Side-chain chemistry of a nanobody against an antirestriction protein

The site on this gammaproteobacterial antirestriction protein posed a mixed chemical problem. Its helices and flanking loops displayed aromatic rings among acidic and amide groups, so a binder had to cover greasy surface without stranding polar atoms away from water. The structures and outcomes here were all computed, with no measured affinities behind them.

Target: MTELVLLSPEEIQKMRYDSFNQADLKAFQSLQAADYPTYSIAMAHTLYMWENTLFHEARRLSDNYRGAGIWETKSGFFVLQSDDVFTCETGYGETFELNALEFSIVANLFALSKVSIMSLNKNRDVNRRAVFFSDYIKDVISKNRDILNTRAIYILID

Starting nanobody: DVQLVESGGGLVQPGGSLRLSCAASGFASSYPTIGWFRQAPGKEREFIGAIGWLIGITYYAVSEKGRFTISRDNSKNTLYLQMNSLRPEDTAVYYCAAADSLIGDYDSPESYDYWGQGTLVTVSS

This is the structural model for those sequences.
């Protein structure tokens, strides 16, 4: 997998004023490092909704995704480890071929958008976290234009 | 088509251990989150813990941290609840439950669409 350039602590602080952003990102990146991961109740609820919704969105996004493979968390969002090419279609028929990283980015953004909508005016703690991770992923895209098909990504998520 | 079948319940002495199993089938269109609950006579269902299907993130009730462990065997579509240091207060019917499209809180019974019939655990001296 091509390595992403991630946001620094200073860049994360500039994104939003929520005090939990850096701790929640660090907790997410460490989910696979311990047998008994530690995260707040609010983060646990966010992760629960995010993981469930992500799988659904990944299957909807491309027929090439069959539900198999390992998703890693060290980038600050779920990244599928695969050498496959994923054919993804817009709502108006244009298709793009994405690598696993690009496919993962699009799937996460759809999933977090749904978590944001479902939590709006119902669970502020989940909503703010879903919005933060969505914005974080978009900023990561912007830092990695040299290795990502950003045009395809932005057209697919519109 | 979704079916959840618990097994492994029985009589055990205080301080003992027991491992419950949840055999899950029929999940053709989604990756459900599966939770463990228990219900003692005359009480409401109590959340024990849940495990996500995608990477196996586990979520435990604060009160049960350290005594109970949830694990998954993906090759057999089977989930386990390992219970250690059992007490008479742990006597209950134990249920596994699944959420096909989860919108609510993972620790609320109302968030789960499918339920097994339960397995009785009796902790008695």
């Amino acid at each position: 997998m091509t390595e992403l350039v991630l946001l620094s602590p200073e860049e994360i602080q500039k994104m939003r004023y929520d005090s939990f952003n850096q701790a929640d990102l660090k907790a997410f990146q460490s989910l696979q490092a311990a047998d008994y991961p530690t995260y707040s109740i609010a983060m646990a609820h966010t992760l629960y909704m995010w993981e469930n919704t992500l799988f659904h969105e990944a299957r909807r996004l491309s027929d090439n995704y069959r539900g198999a493979g390992i998703w890693e968390t060290k980038s600050g969002f779920f990244v599928l480890q695969s050498d496959d090419v994923f054919t993804c279609e817009t709502g108006y028929g244009e298709t793009f071929e994405l690598n696993a990283l690009e496919f993962s980015i699009v799937a996460n953004l759809f999933a977090l958008s749904k978590v944001s909508i479902m939590s709006l005016n119902k669970n502020r703690d989940v909503n703010r976290r879903a919005v933060f991770f969505s914005d974080y992923i978009k900023d990561v895209i912007s830092k990695n234009r040299d290795i990502l098909n950003t045009r395809a990504i932005y057209i697919l998520i519109d | 088509d979704v079916q959840l079948v618990e097994s492994g319940g029985g009589l055990v002495q205080p301080g003992g251990s027991l491992r419950l199993s949840c055999a899950a089938s029929g999940f053709a269109s989604s990756y459900p989150t599966i939770g463990w609950f228990r219900q003692a006579p005359g009480k409401e269902r109590e959340f024990i813990g849940a495990i996500g299907w995608l990477i196996g993130i586990t979520y435990y009730a604060v009160s049960e941290k350290g005594r109970f462990t949830i694990s998954r065997d993906n090759s057999k579509n089977t989930l386990y609840l390992q219970m250690n240091s059992l007490r008479p207060e742990d006597t209950a019917v134990y249920y596994c439950a699944a959420a096909d499209s989860l919108i609510g809180d993972y620790d609320s019974p109302e968030s789960y669409d499918y339920w097994g019939q339960g397995t009785l655990v009796t902790v008695s001296s």

Numbering runs sequentially along each chain, without an antibody scheme. Initially, the binder's CDR1 lay against target Tyr48 and Phe55, CDR2 stretched from target Tyr39 to Trp71 and Phe78, and CDR3 met the helix bearing His45, Tyr48 and Asn52. Each variant was built on the best design so far, the incumbent, and compared with it.

With isoleucine 55 changed to phenylalanine in CDR2, the binder was predicted to hold the target more loosely. Ile55 had rested against target Trp71 and Phe78, its backbone hydrogen bonded to Glu51. The variant could not be placed reliably, so a poor fit for the ring was only an inference. Isoleucine stayed.

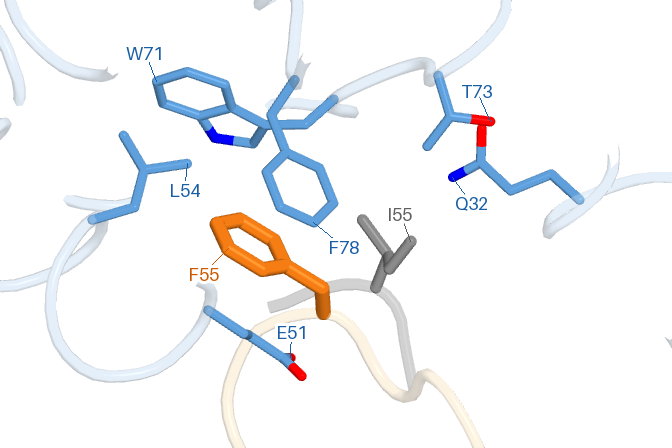
Isoleucine 55 to phenylalanine near target Glu51, Trp71 and Phe78, with the old side chain gray, the new one orange and target residues blue. Each close-up shows one of several predicted models, with close polar atoms joined by dashes; the text follows the consensus of the predictions, so the two can differ.

Taken together, glycine 52 to threonine in CDR2 and serine 101 to aspartate in CDR3 were expected to bind far less tightly than the incumbent. The original residues had only grazed target Glu51 and Asn52, respectively. Crowding or charge repulsion near Glu51 was plausible, but no dependable complex emerged, and both mutations were dropped.

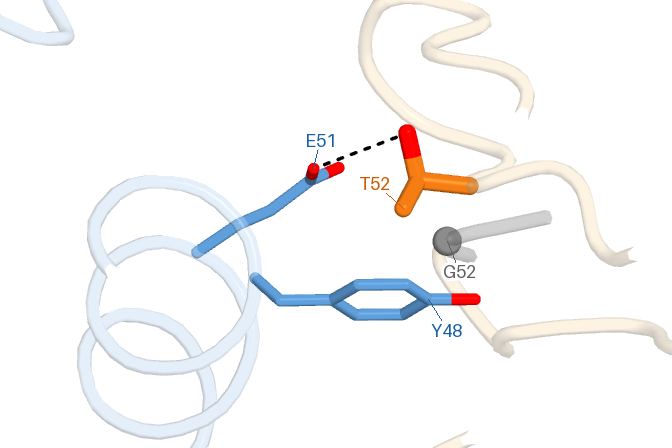
Glycine 52 to threonine beside target Tyr48 and Glu51.

Introduced jointly, glycine 52 to arginine and tyrosine 106 to leucine in CDR3 severely compromised the computed affinity. Gly52 had sat at the edge of target Glu51, while Tyr106 had covered target Ala44, His45 and Tyr48. This pair gave no trustworthy structure and could not by itself separate the two effects. The incumbent stood.

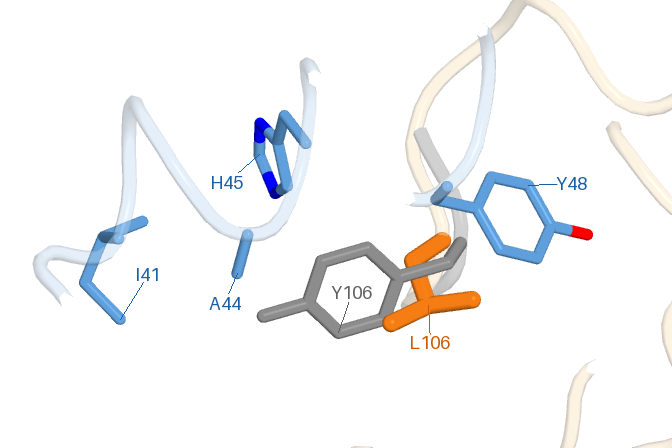
Tyrosine 106 to leucine near target His45 and Tyr48, with the variant laid onto the earlier pose.

Once isoleucine 55 became tyrosine, modelled binding was much looser, and the variant was rejected. Its placement was too uncertain to say what replaced the packing on target Trp71 and Phe78. As with phenylalanine, aromatic neighbours apparently did not make a ring welcome.

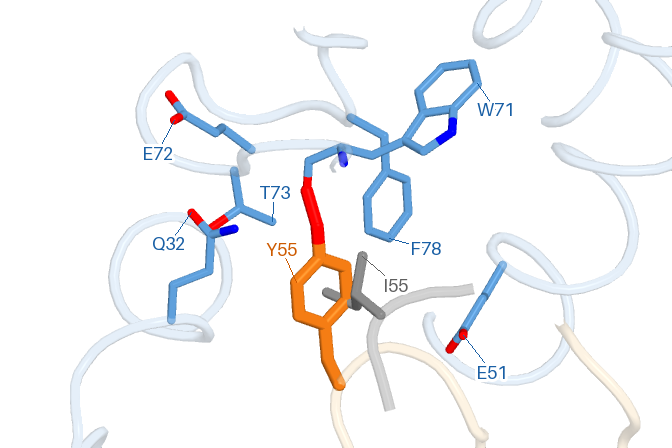
Isoleucine 55 to tyrosine among target Glu51, Trp71 and Phe78.

A CDR1 variant combining tyrosine 31 to asparagine with threonine 33 to valine was predicted to bind far more tightly, and became the incumbent. Asn31 still touched target Phe55 but added hydrogen bonds, from its side chain to the target's Glu51 backbone and from its backbone to Asn52. Val33 leaned on target Tyr48 as threonine had. The small amide plausibly suited this polar edge, although the mutations were not separated and CDR2 contacts also rearranged.

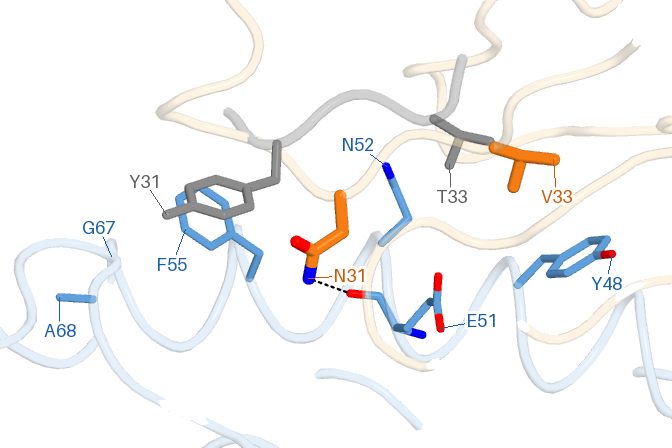
Tyrosine 31 to asparagine and threonine 33 to valine, with target Tyr48, Glu51, Asn52 and Phe55.

With isoleucine 55 to leucine and, in CDR3, aspartate 100 to serine in place, predicted binding weakened. Leu55 kept target Phe78 and gained a backbone hydrogen bond to Glu51, but lost Tyr36 and Thr73. Ser100 scarcely reached target Asn52, to which aspartate had hydrogen bonded. Either loss could have mattered, and neither mutation was kept.

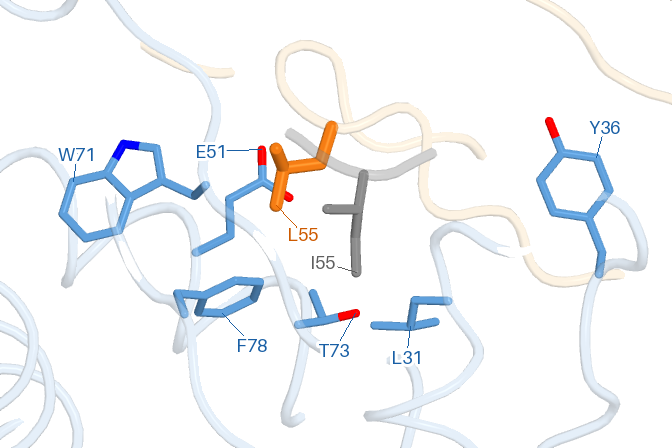
Isoleucine 55 to leucine near target Tyr36, Glu51, Thr73 and Phe78.

Taken alone, aspartate 100 to histidine was expected to bind far less tightly than the incumbent. His100 found no stable partner in place of the hydrogen bond to target Asn52. The binder shifted, losing backbone bonds from Asn31 to target Asn52 and from Trp53 to target Glu51, which suggested that these polar contacts depended on one another. Aspartate remained.

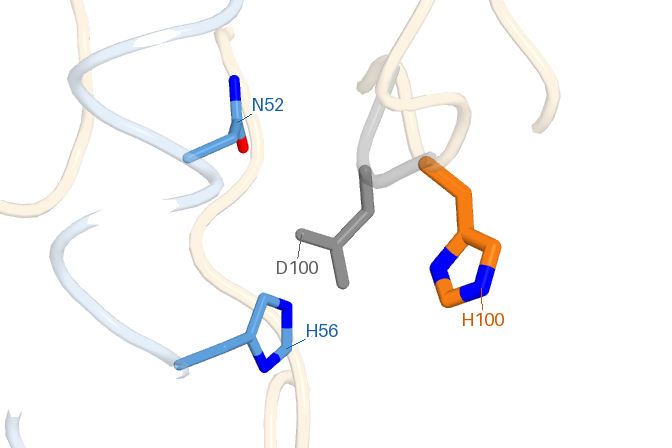
Aspartate 100 to histidine beside target Asn52 and His56.

Introducing alanine 28 to serine in CDR1 with tyrosine 106 to asparagine sharply reduced the computed affinity. Ala28 had merely brushed target Phe55, whereas Tyr106 had lain across target His45, Tyr48 and Met49. Losing that nonpolar cover was a reasonable suspect, though no reliable model supported it. The pair was discarded.

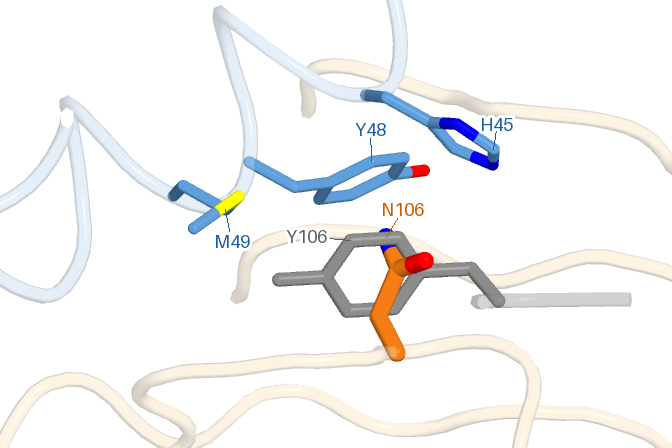
Tyrosine 106 to asparagine near target His45, Tyr48 and Met49.

When tyrosine 106 to leucine was made by itself, the binder was predicted to grip more tightly, and the mutation was carried forward. Leu106 retained target Tyr48 and exchanged His45 and Met49 for Ile41, perhaps a better match for a compact aliphatic group. Binder Tyr59 and Asp100 also gained backbone hydrogen bonds. This pointed to Arg52 as the liability in the earlier pairing, although the background had since changed.

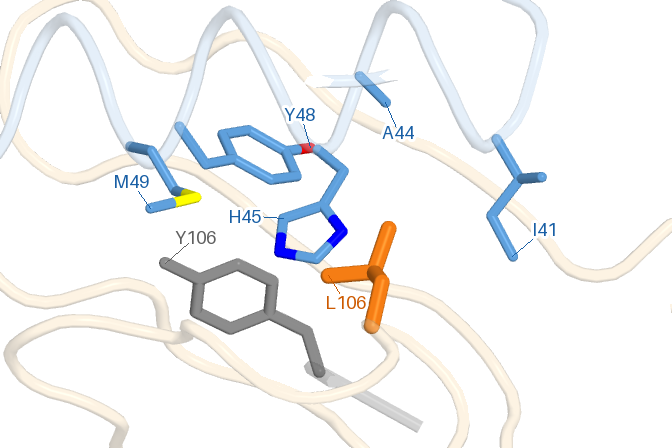
Tyrosine 106 to leucine among target Ile41, His45, Tyr48 and Met49.

As a pair, isoleucine 51 to leucine in CDR2 and glycine 104 to tyrosine in CDR3 were modelled as binding much less tightly, and were set aside. Position 51 lost its faint touch on target Tyr48. Tyr104 reached target Met49 and Met118 but gave up glycine's backbone hydrogen bond to His45, while binder Ala50 came away from target Tyr48. The added packing apparently did not repay those losses.

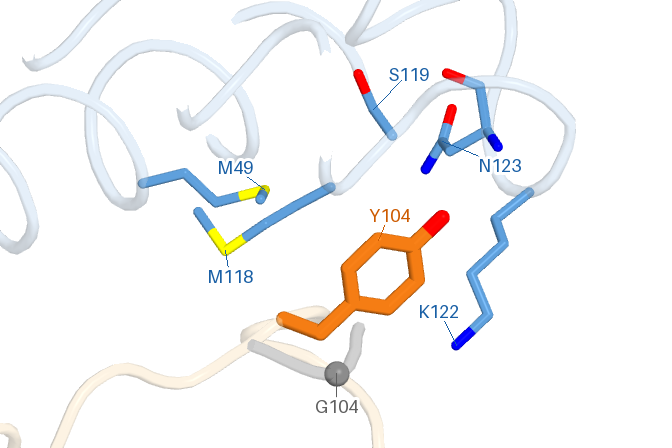
Glycine 104 to tyrosine near target Met49 and Met118, with the old binder laid onto the new pose.

Brought into the binder, tyrosine 59 to lysine in CDR2 and serine 101 to asparagine greatly lowered the predicted affinity. Lys59 kept most of tyrosine's neighbours, including target Ile41, Ala44 and Tyr48, and hydrogen bonded to the Tyr39 backbone. Position 101 remained peripheral. The contacts hardly explained so large a drop, though a flexible charged chain may have replaced the ring poorly. Neither mutation was retained.

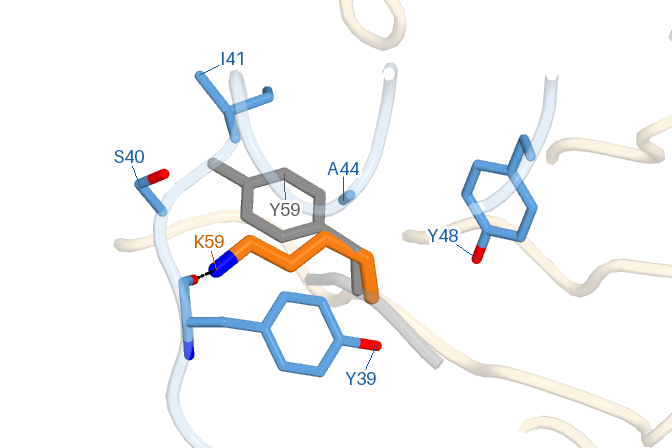
Tyrosine 59 to lysine against target Tyr39, Ile41, Ala44 and Tyr48.

Once valine 33 to threonine and aspartate 100 to tryptophan were installed, computed binding tightened, giving a new incumbent. The restored Thr33 kept target Tyr48 and now hydrogen bonded to Asn52, which valine's side chain could not do. Trp100 preserved the backbone bond to target Asn52, with no evident packing for its ring. The hydroxyl offered an explanation, but neither mutation was tested alone.

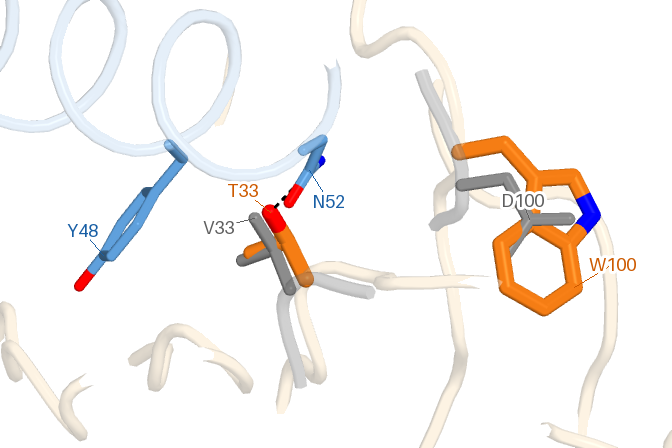
Valine 33 to threonine and aspartate 100 to tryptophan, with target Tyr48 and Asn52.

On its own, leucine 54 to valine in CDR2 was expected to bind less tightly than the incumbent. Val54 held on to target Glu51 but traded Trp71 for Phe55, which binder Asn31 no longer touched. The shorter branch probably could not reach the indole, and leucine stayed.

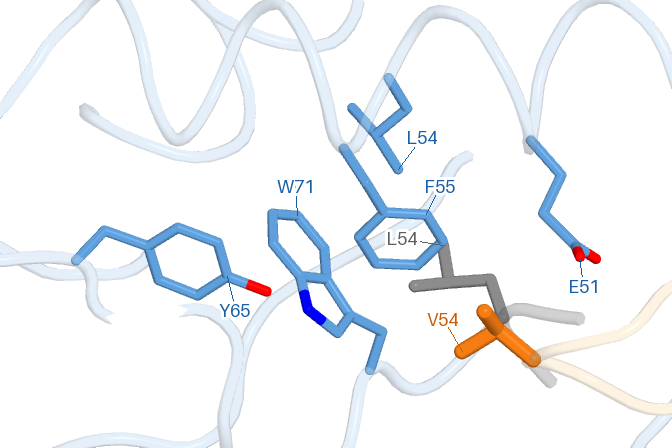
Binder leucine 54 to valine near target Glu51, Phe55 and Trp71.

Introduced together, asparagine 31 to glutamate and glycine 52 to arginine badly compromised the predicted affinity and were dropped. Asn31 had met target Phe55, and Gly52 had skirted target Tyr48 and Glu51. No convincing binding mode remained, as with every replacement of Gly52. That suggested a lack of room, although each replacement came with a second mutation.

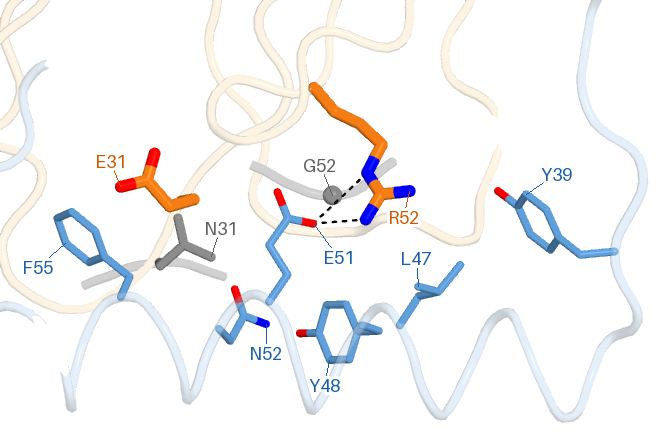
Asparagine 31 to glutamate and glycine 52 to arginine, with target Tyr48, Glu51 and Phe55.

With asparagine 31 to leucine and isoleucine 55 to tyrosine, the binder was modelled as binding far more loosely, and the incumbent held. Leu31 maintained contact with target Phe55, but Tyr55 only skimmed target Trp71 and Phe78, where isoleucine had nestled. This agreed with the earlier single tyrosine mutation without clearing Leu31.

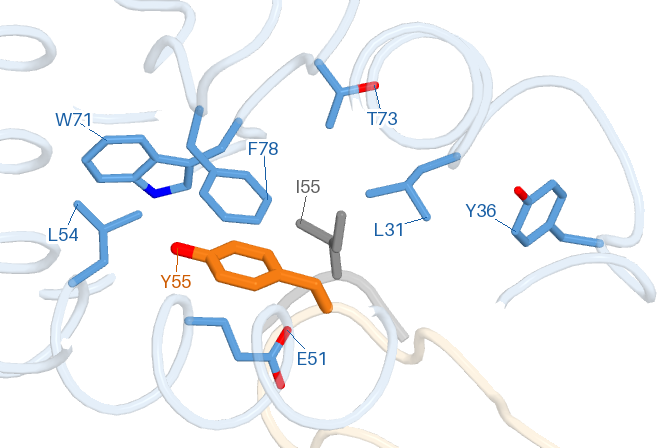
Isoleucine 55 to tyrosine beside target Glu51, Trp71 and Phe78.

Taken together, leucine 102 to asparagine and isoleucine 103 to proline in CDR3 were predicted to bind about as tightly as the incumbent, which was kept. Asn102 preserved the backbone bond to target His45 but surrendered packing on His45, Tyr48 and Met49. Pro103 retained target Lys122, adding Met49 and a backbone bond to Asn123, while binder Ser101 gained hydrogen bonds. Gains and losses seemingly cancelled.

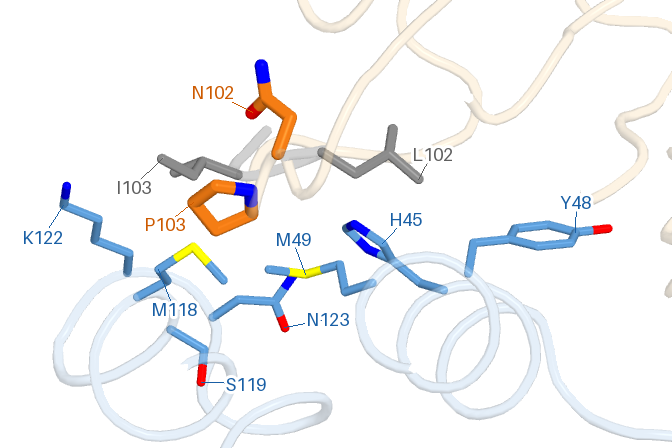
Leucine 102 to asparagine and isoleucine 103 to proline near target His45, Met49, Lys122 and Asn123.

Introduced into CDR3, alanine 99 to tyrosine lowered the computed affinity and was not kept. Alanine had hardly touched target Asn52. Tyrosine hydrogen bonded to target His45, but binder Leu102 lost its packing there and on Tyr48, and Trp100 lost its bond to target Asn52. The new bond probably cost more than it contributed.

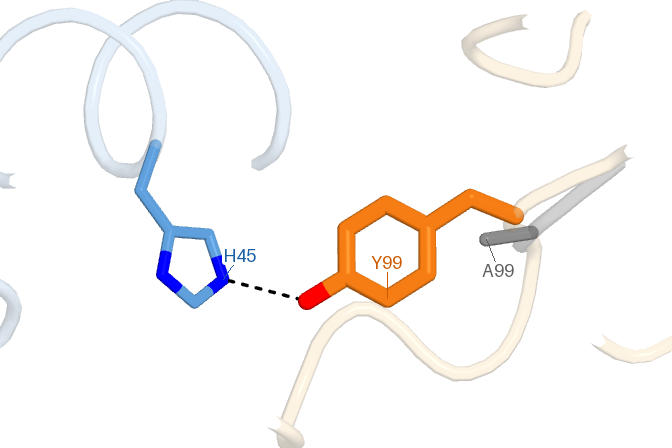
Alanine 99 to tyrosine beside target His45.

The best design overall carried Asn31, Trp100 and Leu106, with position 33 back at threonine, and was predicted to bind far more tightly than the start.

Final nanobody: DVQLVESGGGLVQPGGSLRLSCAASGFASSNPTIGWFRQAPGKEREFIGAIGWLIGITYYAVSEKGRFTISRDNSKNTLYLQMNSLRPEDTAVYYCAAAWSLIGDLDSPESYDYWGQGTLVTVSS

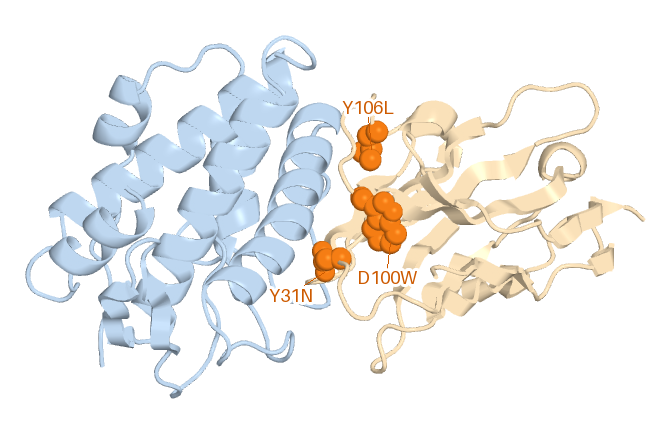
The final complex, with the target pale blue, the binder pale orange and side chains that differ from the start as orange spheres.

The predictions favored a binder that surrounded target Tyr48 with Thr33, Ala50, Ile57, Tyr59 and Leu106, with leucine preferred to tyrosine at 106. They favored aliphatic Leu54 and Ile55 against the patch formed by target Trp71 and Phe78, small polar residues at 31 and 33 in the combinations tested, and hydrogen bonds, mostly involving backbone, to target His45, Glu51 and Asn52. Position 100 accepted tryptophan alongside Thr33, and positions 102 and 103 tolerated a joint change. The predictions argued against rings at 55, a shorter branch at 54, tyrosine at 99 and histidine at 100. Less directly, through paired mutations, they also argued against replacing Gly52, Gly104 or the ring of Tyr59.